Student: The target is an ESAT-6-like protein from Carnobacterium maltaromaticum.

Target sequence: MAKIEILGESLEQASKGADDLKNSVKTSLDLTKKLKNYVGGAKWSGETRDAFEAYLDIIVQYHEDLYAATKLQTTAFNHLKENIAAFDSQPEAAKVRSL

Starting binder: MERERERRRRRRRERIIESLEEVRRANGVIEEKYKEPKDLIEFGKDRPRMIERRYKSGKGNHRKIKILELFEKLLDRFSKIYEQIKRVYGID

Folding the sequences together gives this model.
Amino acid sequence: MAKIEILGESLEQASKGADDLKNSVKTSLDLTKKLKNYVGGAKWSGETRDAFEAYLDIIVQYHEDLYAATKLQTTAFNHLKENIAAFDSQPEAAKVRSL
Amino acid sequence: MERERERRRRRRRERIIESLEEVRRANGVIEEKYKEPKDLIEFGKDRPRMIERRYKSGKGNHRKIKILELFEKLLDRFSKIYEQIKRVYGID
């Protein structure tokens, strides 16, 4: 159970990294959608355009799935922080016994 | 009293362990999503050649230049996300 003491500082770093990742994925998803809409509204036709739009559809789906996963990850980190905080409010003697 | 205190401490420890597993499962999903699109990222790096930008003044080229600009930005963001996942999860 010594992992909990070590996790304190690295947990905050990991949680911040997860939040940064979530925001980065959201930004990239919005950019992908903007590009897809711009291609769809352009007066551009042909097999190359259709292939490019199909690729963008795949990228949109990838980013949507990843964004959903980063939201779940953020929630999981928040639950862990809350449970550690609740444990740390214990009397000093209980804390000495590692968890 | 002491027995009840021990039971409460055990339950708090169990909740911490449960949340650690929740984090582990969420990280695993991220790792799967990261590994799955590796070929897709590499495929995207060749797209600028397919939409080759011509250095010309011409109104018809403006839309293609804008599309290429946005796509280059997207690839840059994609690469940044790839590096972020590597740093956060220690993936090499």
């Amino acid at each position: 159970m010594a992992k909990i003491e070590i996790l304190g500082e690295s947990l905050e770093q990991a949680s911040k990294g997860a939040d940064d990742l979530k925001n980065s994925v959201k930004t990239s998803l919005d950019l992908t959608k903007k590009l897809k809409n711009y291609v769809g509204g352009a007066k551009w036709s042909g097999e190359t355009r259709d292939a490019f739009e199909a690729y963008l559809d795949i990228i949109v789906q990838y980013h949507e799935d990843l964004y959903a996963a980063t939201k779940l990850q953020t929630t999981a980190f928040n639950h862990l922080k809350e449970n550690i905080a609740a444990f740390d409010s214990q009397p000093e003697a209980a804390k000495v016994r590692s968890l | 009293m002491e027995r009840e205190r021990e039971r409460r401490r055990r339950r708090r420890r169990e909740r911490i362990i449960e949340s650690l597993e929740e984090v582990r499962r969420a990280n695993g999903v991220i790792e799967e999503k990261y590994k799955e699109p590796k070929d897709l990222i590499e495929f995207g790096k060749d797209r600028p050649r397919m939409i080759e930008r011509r250095y010309k003044s011409g109104k018809g080229n403006h839309r293609k230049i804008k599309i290429l600009e946005l796509f280059e930005k997207l690839l840059d963001r994609f690469s940044k996300i790839y590096e972020q996942i590597k740093r956060v999860y220690g993936i090499d």

Tutor: All structures and binding changes here are computed predictions, unconfirmed by measurement.

Student: Is predicted binding enhanced by changing the binder's proline 37 to isoleucine and leucine 74 to phenylalanine?

Tutor: Yes, enhanced, and both are kept. In the first helix, Pro37 touches the target's Tyr62, while Ile37 also reaches His63 and Leu66. In the second, Phe74 gives up leucine's contact with target Thr32 and only grazes Ser28 and His63. Replacing proline may also steady the helix, but neither change is tested alone.

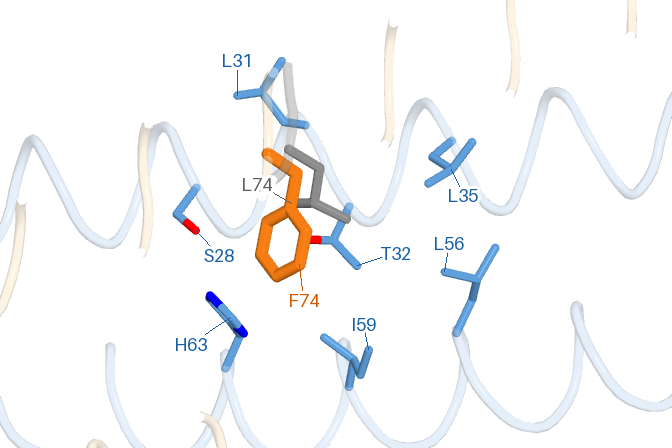
Leucine 74 to phenylalanine near target Ser28, Thr32 and His63, with the old side chain gray, the new one orange and target residues blue. Throughout, dashed lines are the polar contacts of just the one model drawn; the text goes by what most predictions agree on, which may be fewer bonds.

Student: If isoleucine 81 to valine and glutamine 84 to lysine went in, would the modelled complex be more or less stable?

Tutor: Less stable, so both are dropped. Ile81, in the second helix, rests on the target's Leu21, and the smaller valine meets Gly17 and Asp20 as well. Neither residue at 84 makes a lasting contact here. These contacts leave the decline unexplained.

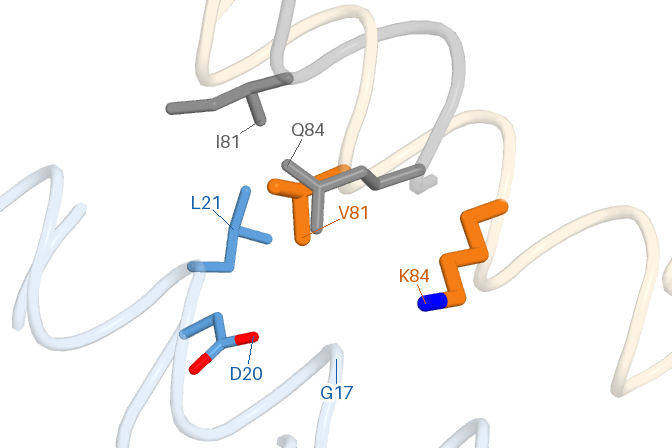
Isoleucine 81 to valine and glutamine 84 to lysine near target Gly17, Asp20 and Leu21, with the old binder overlaid on the new pose.

Student: Does valine 23 to phenylalanine reduce predicted affinity?

Tutor: Yes, it seems to decrease, so valine stays. From the first helix, Val23 nestles against the target's Ala76 and Phe77. Phenylalanine keeps Phe77 but trades Ala76 for Gln73, suggesting that a ring fits this spot poorly.

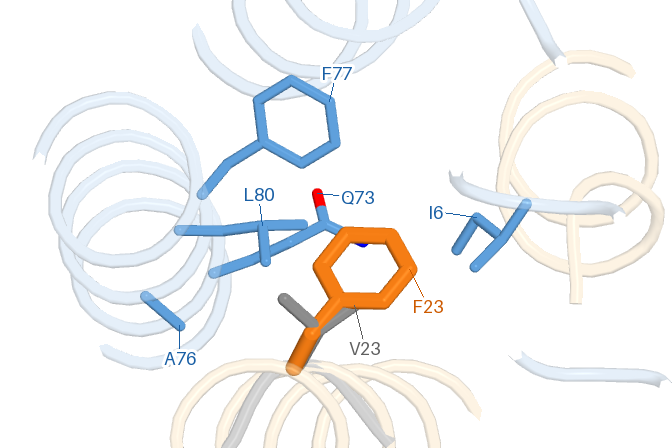
Valine 23 to phenylalanine beside target Gln73, Ala76 and Phe77.

Student: Suppose glutamate 22 to tyrosine and leucine 70 to isoleucine were present. Would we expect a poorer binder?

Tutor: Yes, a poorer one, and neither is kept. Glu22 lies against the target's Ala76 and hydrogen-bonds to His79, whereas tyrosine merely brushes Ala76. Ile70 finds target Leu31 where leucine has no firm contact in this comparison, but binder Arg15 loses target Asn83. The lost polar contacts may outweigh the new packing.

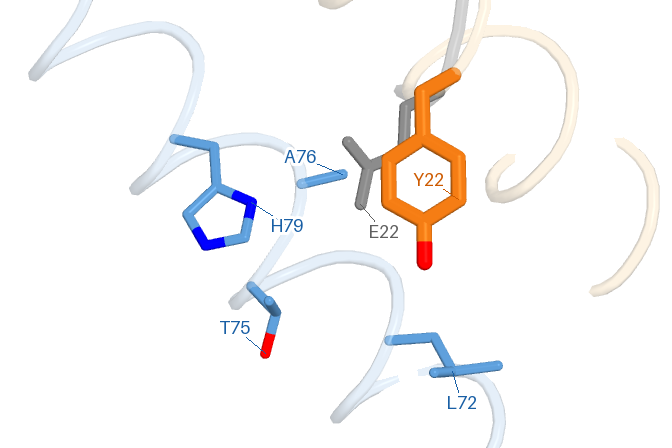
Glutamate 22 to tyrosine near target Ala76 and His79.

Student: Is predicted binding enhanced by serine 19 to valine with phenylalanine 78 to threonine?

Tutor: No, greatly diminished, so both are discarded. Ser19 touches the target's Leu80 and hydrogen-bonds to Asn83, while Phe78 meets Leu66. The variant cannot be placed reliably on the target, so its contacts are unknown. Losing a hydroxyl, losing a large hydrophobic ring, or both could be responsible.

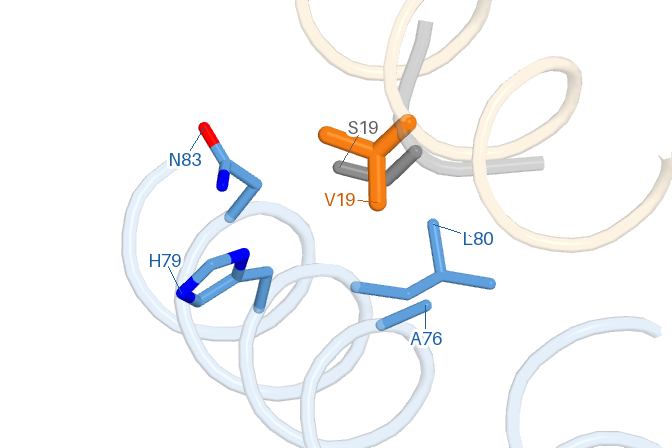
Serine 19 to valine near target Leu80 and Asn83.

Student: With proline 48 to leucine, would the modelled complex be more or less stable?

Tutor: More stable, making this the best design so far. Pro48, in the first helix, has no lasting partner, but leucine reaches the target's Phe52. Binder Lys64 also gains target Trp44. The benefit may come from covering an aromatic surface, from a more regular helix, or both.

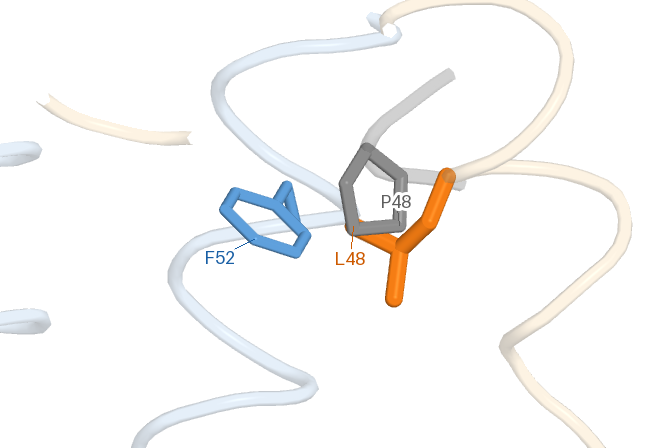
Proline 48 to leucine beside target Phe52.

Student: Do lysine 64 to glutamate and tyrosine 89 to phenylalanine reduce predicted affinity?

Tutor: No, it seems steady, and neither is adopted. Glu64 loses lysine's contact with the target's Trp44, but binder Arg63 picks it up, perhaps compensating. Neither ring at 89 engages the target consistently here.

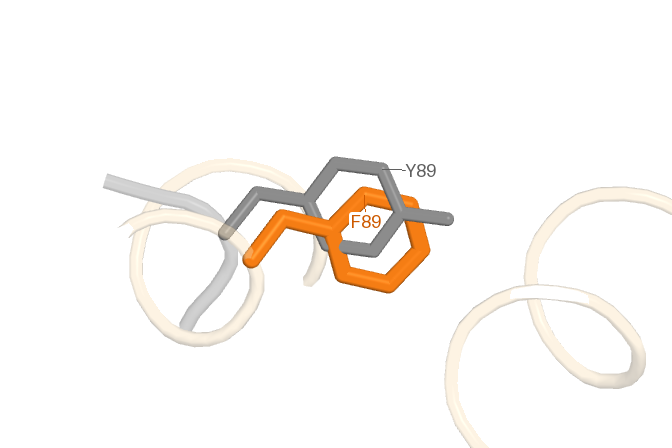
Tyrosine 89 to phenylalanine, with no target residue close enough to draw.

Student: Suppose isoleucine 67 to threonine and phenylalanine 74 to glycine were present. Would we expect a poorer binder?

Tutor: Yes, a far poorer one, so both are rejected. Ile67 sits among the target's Tyr38, Val39, Trp44 and Phe52, and Phe74 meets Thr32 and His63. Afterwards the binder shifts, with Thr67 just skimming target Leu31 and Gly74 holding nothing. Together the changes probably strip the second helix of its hydrophobic grip, and glycine may also loosen it.

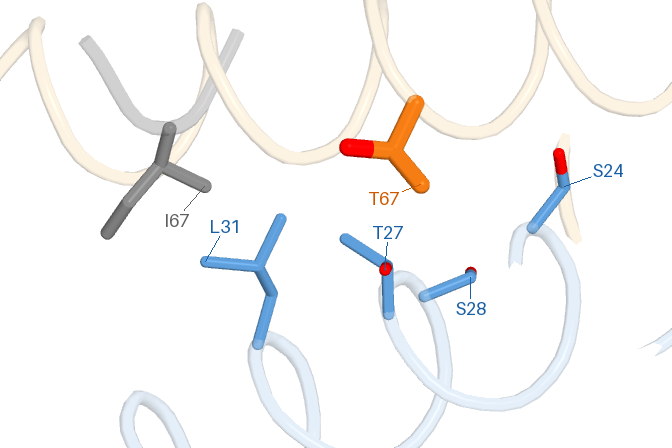
Isoleucine 67 to threonine near target Leu31, with the old binder overlaid on the new pose.

Student: Is predicted binding enhanced by glutamate 36 to arginine and arginine 63 to glutamine?

Tutor: No, essentially unaltered, so neither is kept. Position 36 touches the target's Tyr62 with either charge. Gln63 retains target Ala42 and Lys43, exchanging Tyr38 for a hydrogen bond to the Lys43 backbone. That looks like an even trade.

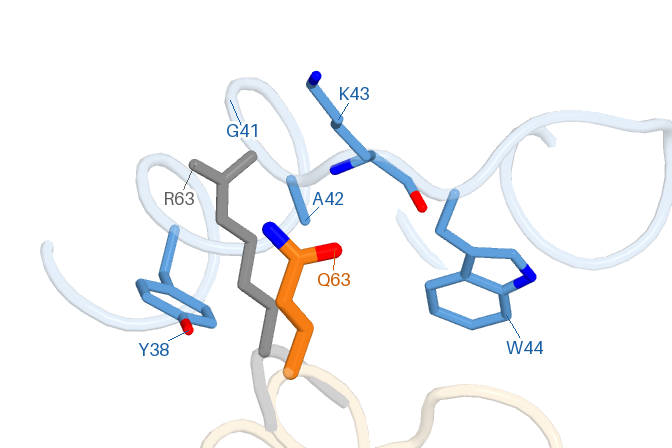
Arginine 63 to glutamine near target Tyr38, Ala42 and Lys43.

Student: If valine 23 to isoleucine and arginine 47 to phenylalanine went in, would the modelled complex be more or less stable?

Tutor: More stable, and this becomes the best design so far. Ile23 keeps the target's Ala76 and Phe77 and adds Gln73, including a backbone hydrogen bond. Arg47 has no settled partner, whereas Phe47 lies against target Ala51, Phe52 and Tyr55. Modest growth at 23 and a ring among rings both make chemical sense, though their effects cannot be separated.

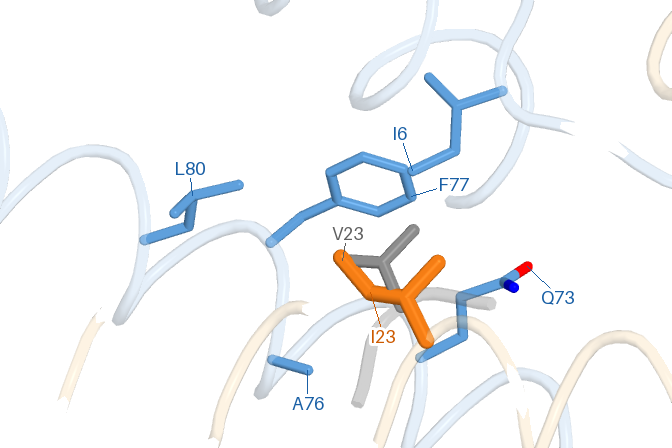
Valine 23 to isoleucine beside target Gln73, Ala76 and Phe77.

Student: Do arginine 8 to threonine and lysine 33 to asparagine reduce predicted affinity?

Tutor: Yes, it seems to decrease, so both are dropped. Arg8 only grazes the target's Gln90, and threonine loses even that. Asn33 keeps lysine's contacts with target Tyr62 and Leu66 but, being short and neutral, loses the salt bridge to Asp65. That is the likelier cost.

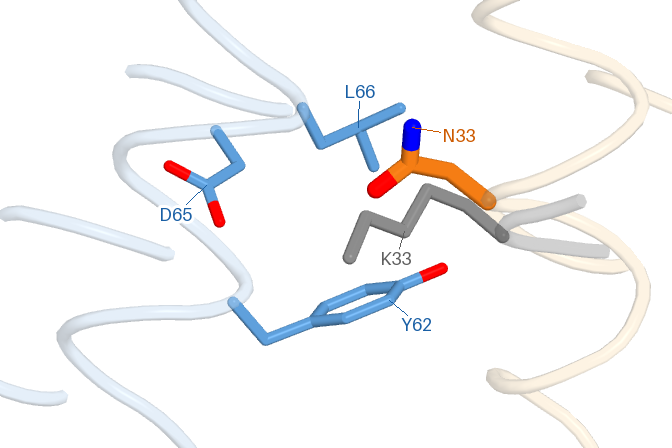
Lysine 33 to asparagine near target Tyr62, Asp65 and Leu66.

Student: Suppose leucine 68 to valine were present. Would we expect a poorer binder?

Tutor: No, about as good as before, and leucine stays. Neither side chain at this second-helix position engages the target, which probably explains the indifference.

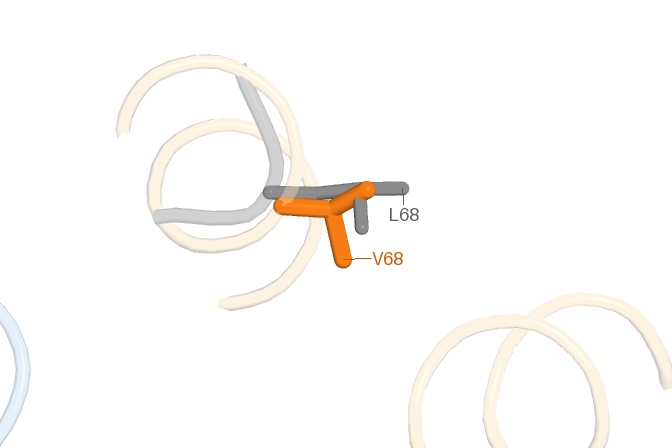
Leucine 68 to valine, with no target residue near enough to show.

Student: Is predicted binding enhanced by isoleucine 30 to phenylalanine?

Tutor: No, diminished, so isoleucine remains. Ile30 touches the target's Leu66, and the ring adds Leu21, Ala69 and Thr70. Elsewhere contacts rearrange, and binder Ile23 loses its hydrogen bond to target Gln73. The extra bulk may disturb how the first helix sits: touching more need not mean fitting better.

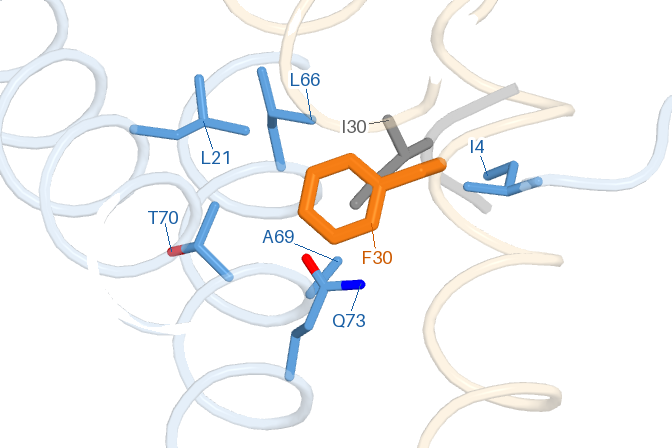
Isoleucine 30 to phenylalanine among target Leu21, Leu66, Ala69 and Thr70.

Student: With arginine 12 to isoleucine, would the modelled complex be more or less stable?

Tutor: About equally stable, so arginine stays. Early in the first helix, both residues touch the target's Ala86 and Phe87. Isoleucine replaces a hydrogen bond to Asn83 with packing, which apparently serves as well.

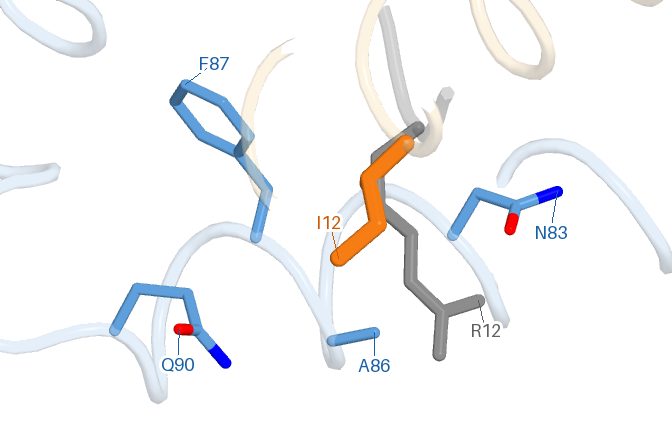
Arginine 12 to isoleucine near target Asn83, Ala86 and Phe87.

Student: Do leucine 20 to isoleucine and asparagine 27 to valine reduce predicted affinity?

Tutor: No, it seems steady, and neither is carried forward. Both residues at 20 rest on the target's Leu80. Valine cannot make asparagine's hydrogen bond to target Gln73, so that bond appears dispensable, or is offset by gains such as binder Ile16 reaching target Phe87.

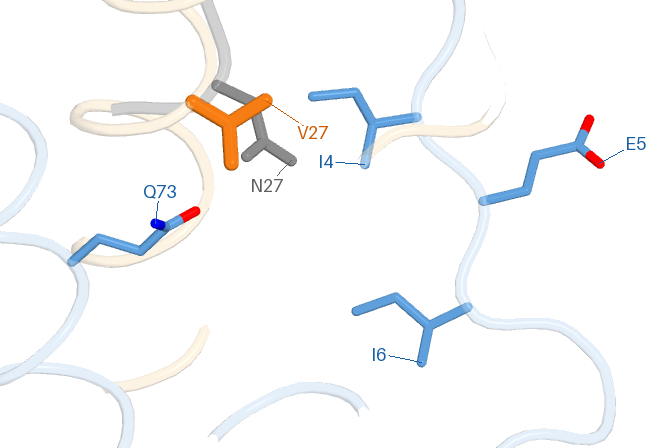
Asparagine 27 to valine near target Gln73.

Student: Suppose arginine 63 to glutamate were present. Would we expect a poorer binder?

Tutor: No, about as good as before, so arginine stays. Glutamate keeps the target's Ala42, leaves Tyr38 and Gly41, and hydrogen-bonds to the Lys43 backbone, as glutamine does. Charge seems to matter little beside this target loop.

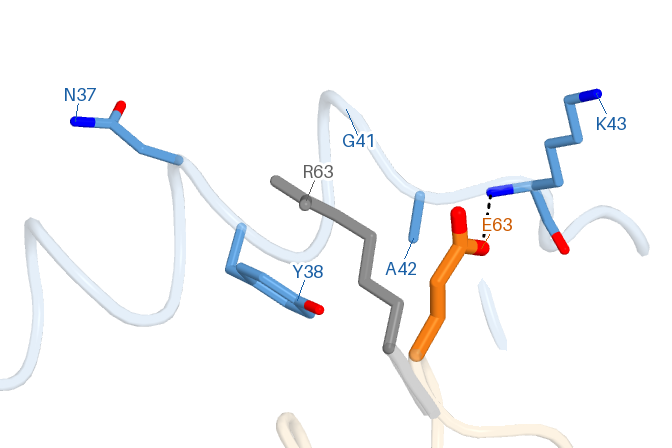
Arginine 63 to glutamate near target Tyr38, Gly41, Ala42 and Lys43.

Student: Is predicted binding enhanced by arginine 54 to glutamine and leucine 75 to methionine?

Tutor: No, essentially unaltered, and neither is adopted. Gln54 turns a glancing contact with the target's Thr48 into packing and a hydrogen bond. Met75, like leucine, hardly reaches target Tyr55. The new bond may only replace one with water.

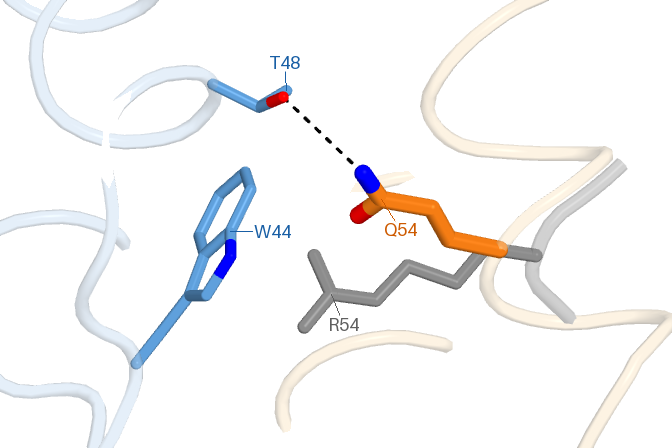
Arginine 54 to glutamine near target Trp44 and Thr48.

Student: If serine 19 to aspartate went in, would the modelled complex be more or less stable?

Tutor: About equally stable, so serine stays. Ser19 now touches only the target's Leu80. Aspartate adds His79 and hydrogen bonds to Asn83 and the Leu80 backbone, but the cost of pulling a charge from water may cancel those gains.

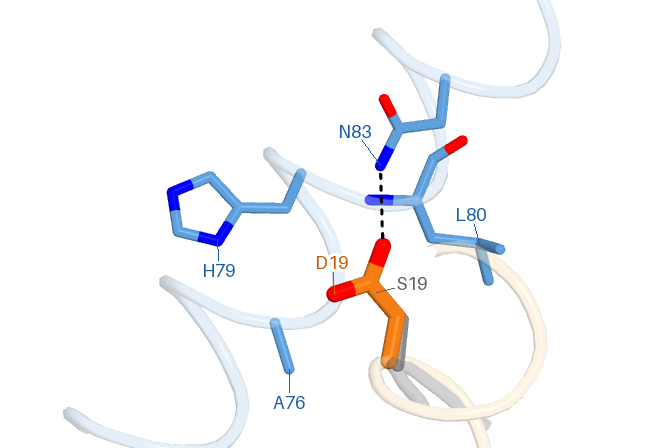
Serine 19 to aspartate near target His79, Leu80 and Asn83.

Student: Do lysine 33 to tyrosine and leucine 70 to aspartate reduce predicted affinity?

Tutor: Yes, it seems to decrease, so both are rejected. Tyr33 keeps the target's Tyr62, loses Leu66, and offers Asp65 a hydrogen bond in place of the salt bridge. Leu70 here lies against target Lys34, Leu35 and Tyr38, while aspartate scarcely touches Leu35. Either the lost ion pair or a charge facing hydrophobic surface could explain the decline.

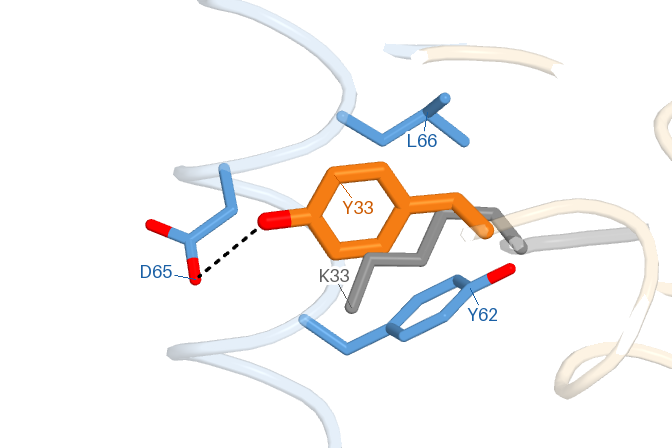
Lysine 33 to tyrosine near target Tyr62, Asp65 and Leu66.

Student: Which design is best overall?

Tutor: The candidate combining valine 23 to isoleucine, proline 37 to isoleucine, arginine 47 to phenylalanine, proline 48 to leucine and leucine 74 to phenylalanine. It is predicted to bind far better than the start, with a confidently modelled interface.

Final binder: MERERERRRRRRRERIIESLEEIRRANGVIEEKYKEIKDLIEFGKDFLRMIERRYKSGKGNHRKIKILELFEKFLDRFSKIYEQIKRVYGID

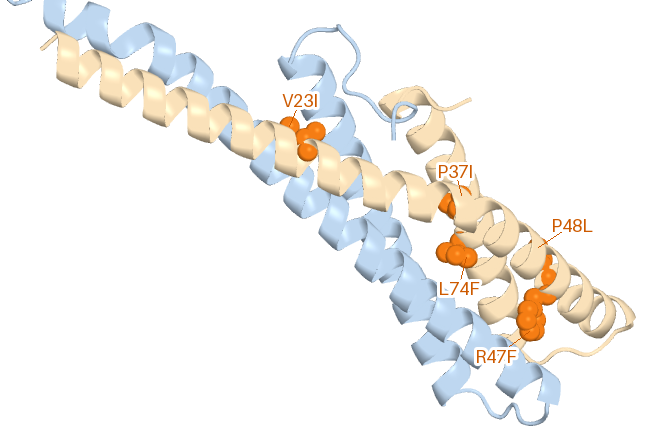
The whole final complex, with the target pale blue, the binder pale orange and side chains that differ from the start as orange spheres.

Student: What does this target want from a binder?

Tutor: The predictions favor two helices with well-fitted hydrophobic faces. On the first, binder Ile16 and Leu20 cover target Leu80, Ile23 meets Ala76 and Phe77, Ile30 meets Leu66, Ile37 meets Tyr62, and the ring of Phe47 joins Phe52 and Tyr55. Leucine is favored over proline at 48, although its target contact does not persist in the final model.

On the second helix, they favor substantial hydrophobic side chains: binder Ile67 against target Tyr38, Val39 and Trp44, Leu70 against Leu35, and Phe74 and Phe78 against Ile59 and His63. Among polar contacts, binder Lys33 paired with target Asp65 looks most worth keeping, while binder positions 12, 63 and 68 tolerate the substitutions tried.

They disfavor phenylalanine at 23 or 30. Less certainly, since those changes come in pairs, they also disfavor small or polar residues at 67, 70, 74 and 78, and losing the positive charge at 33.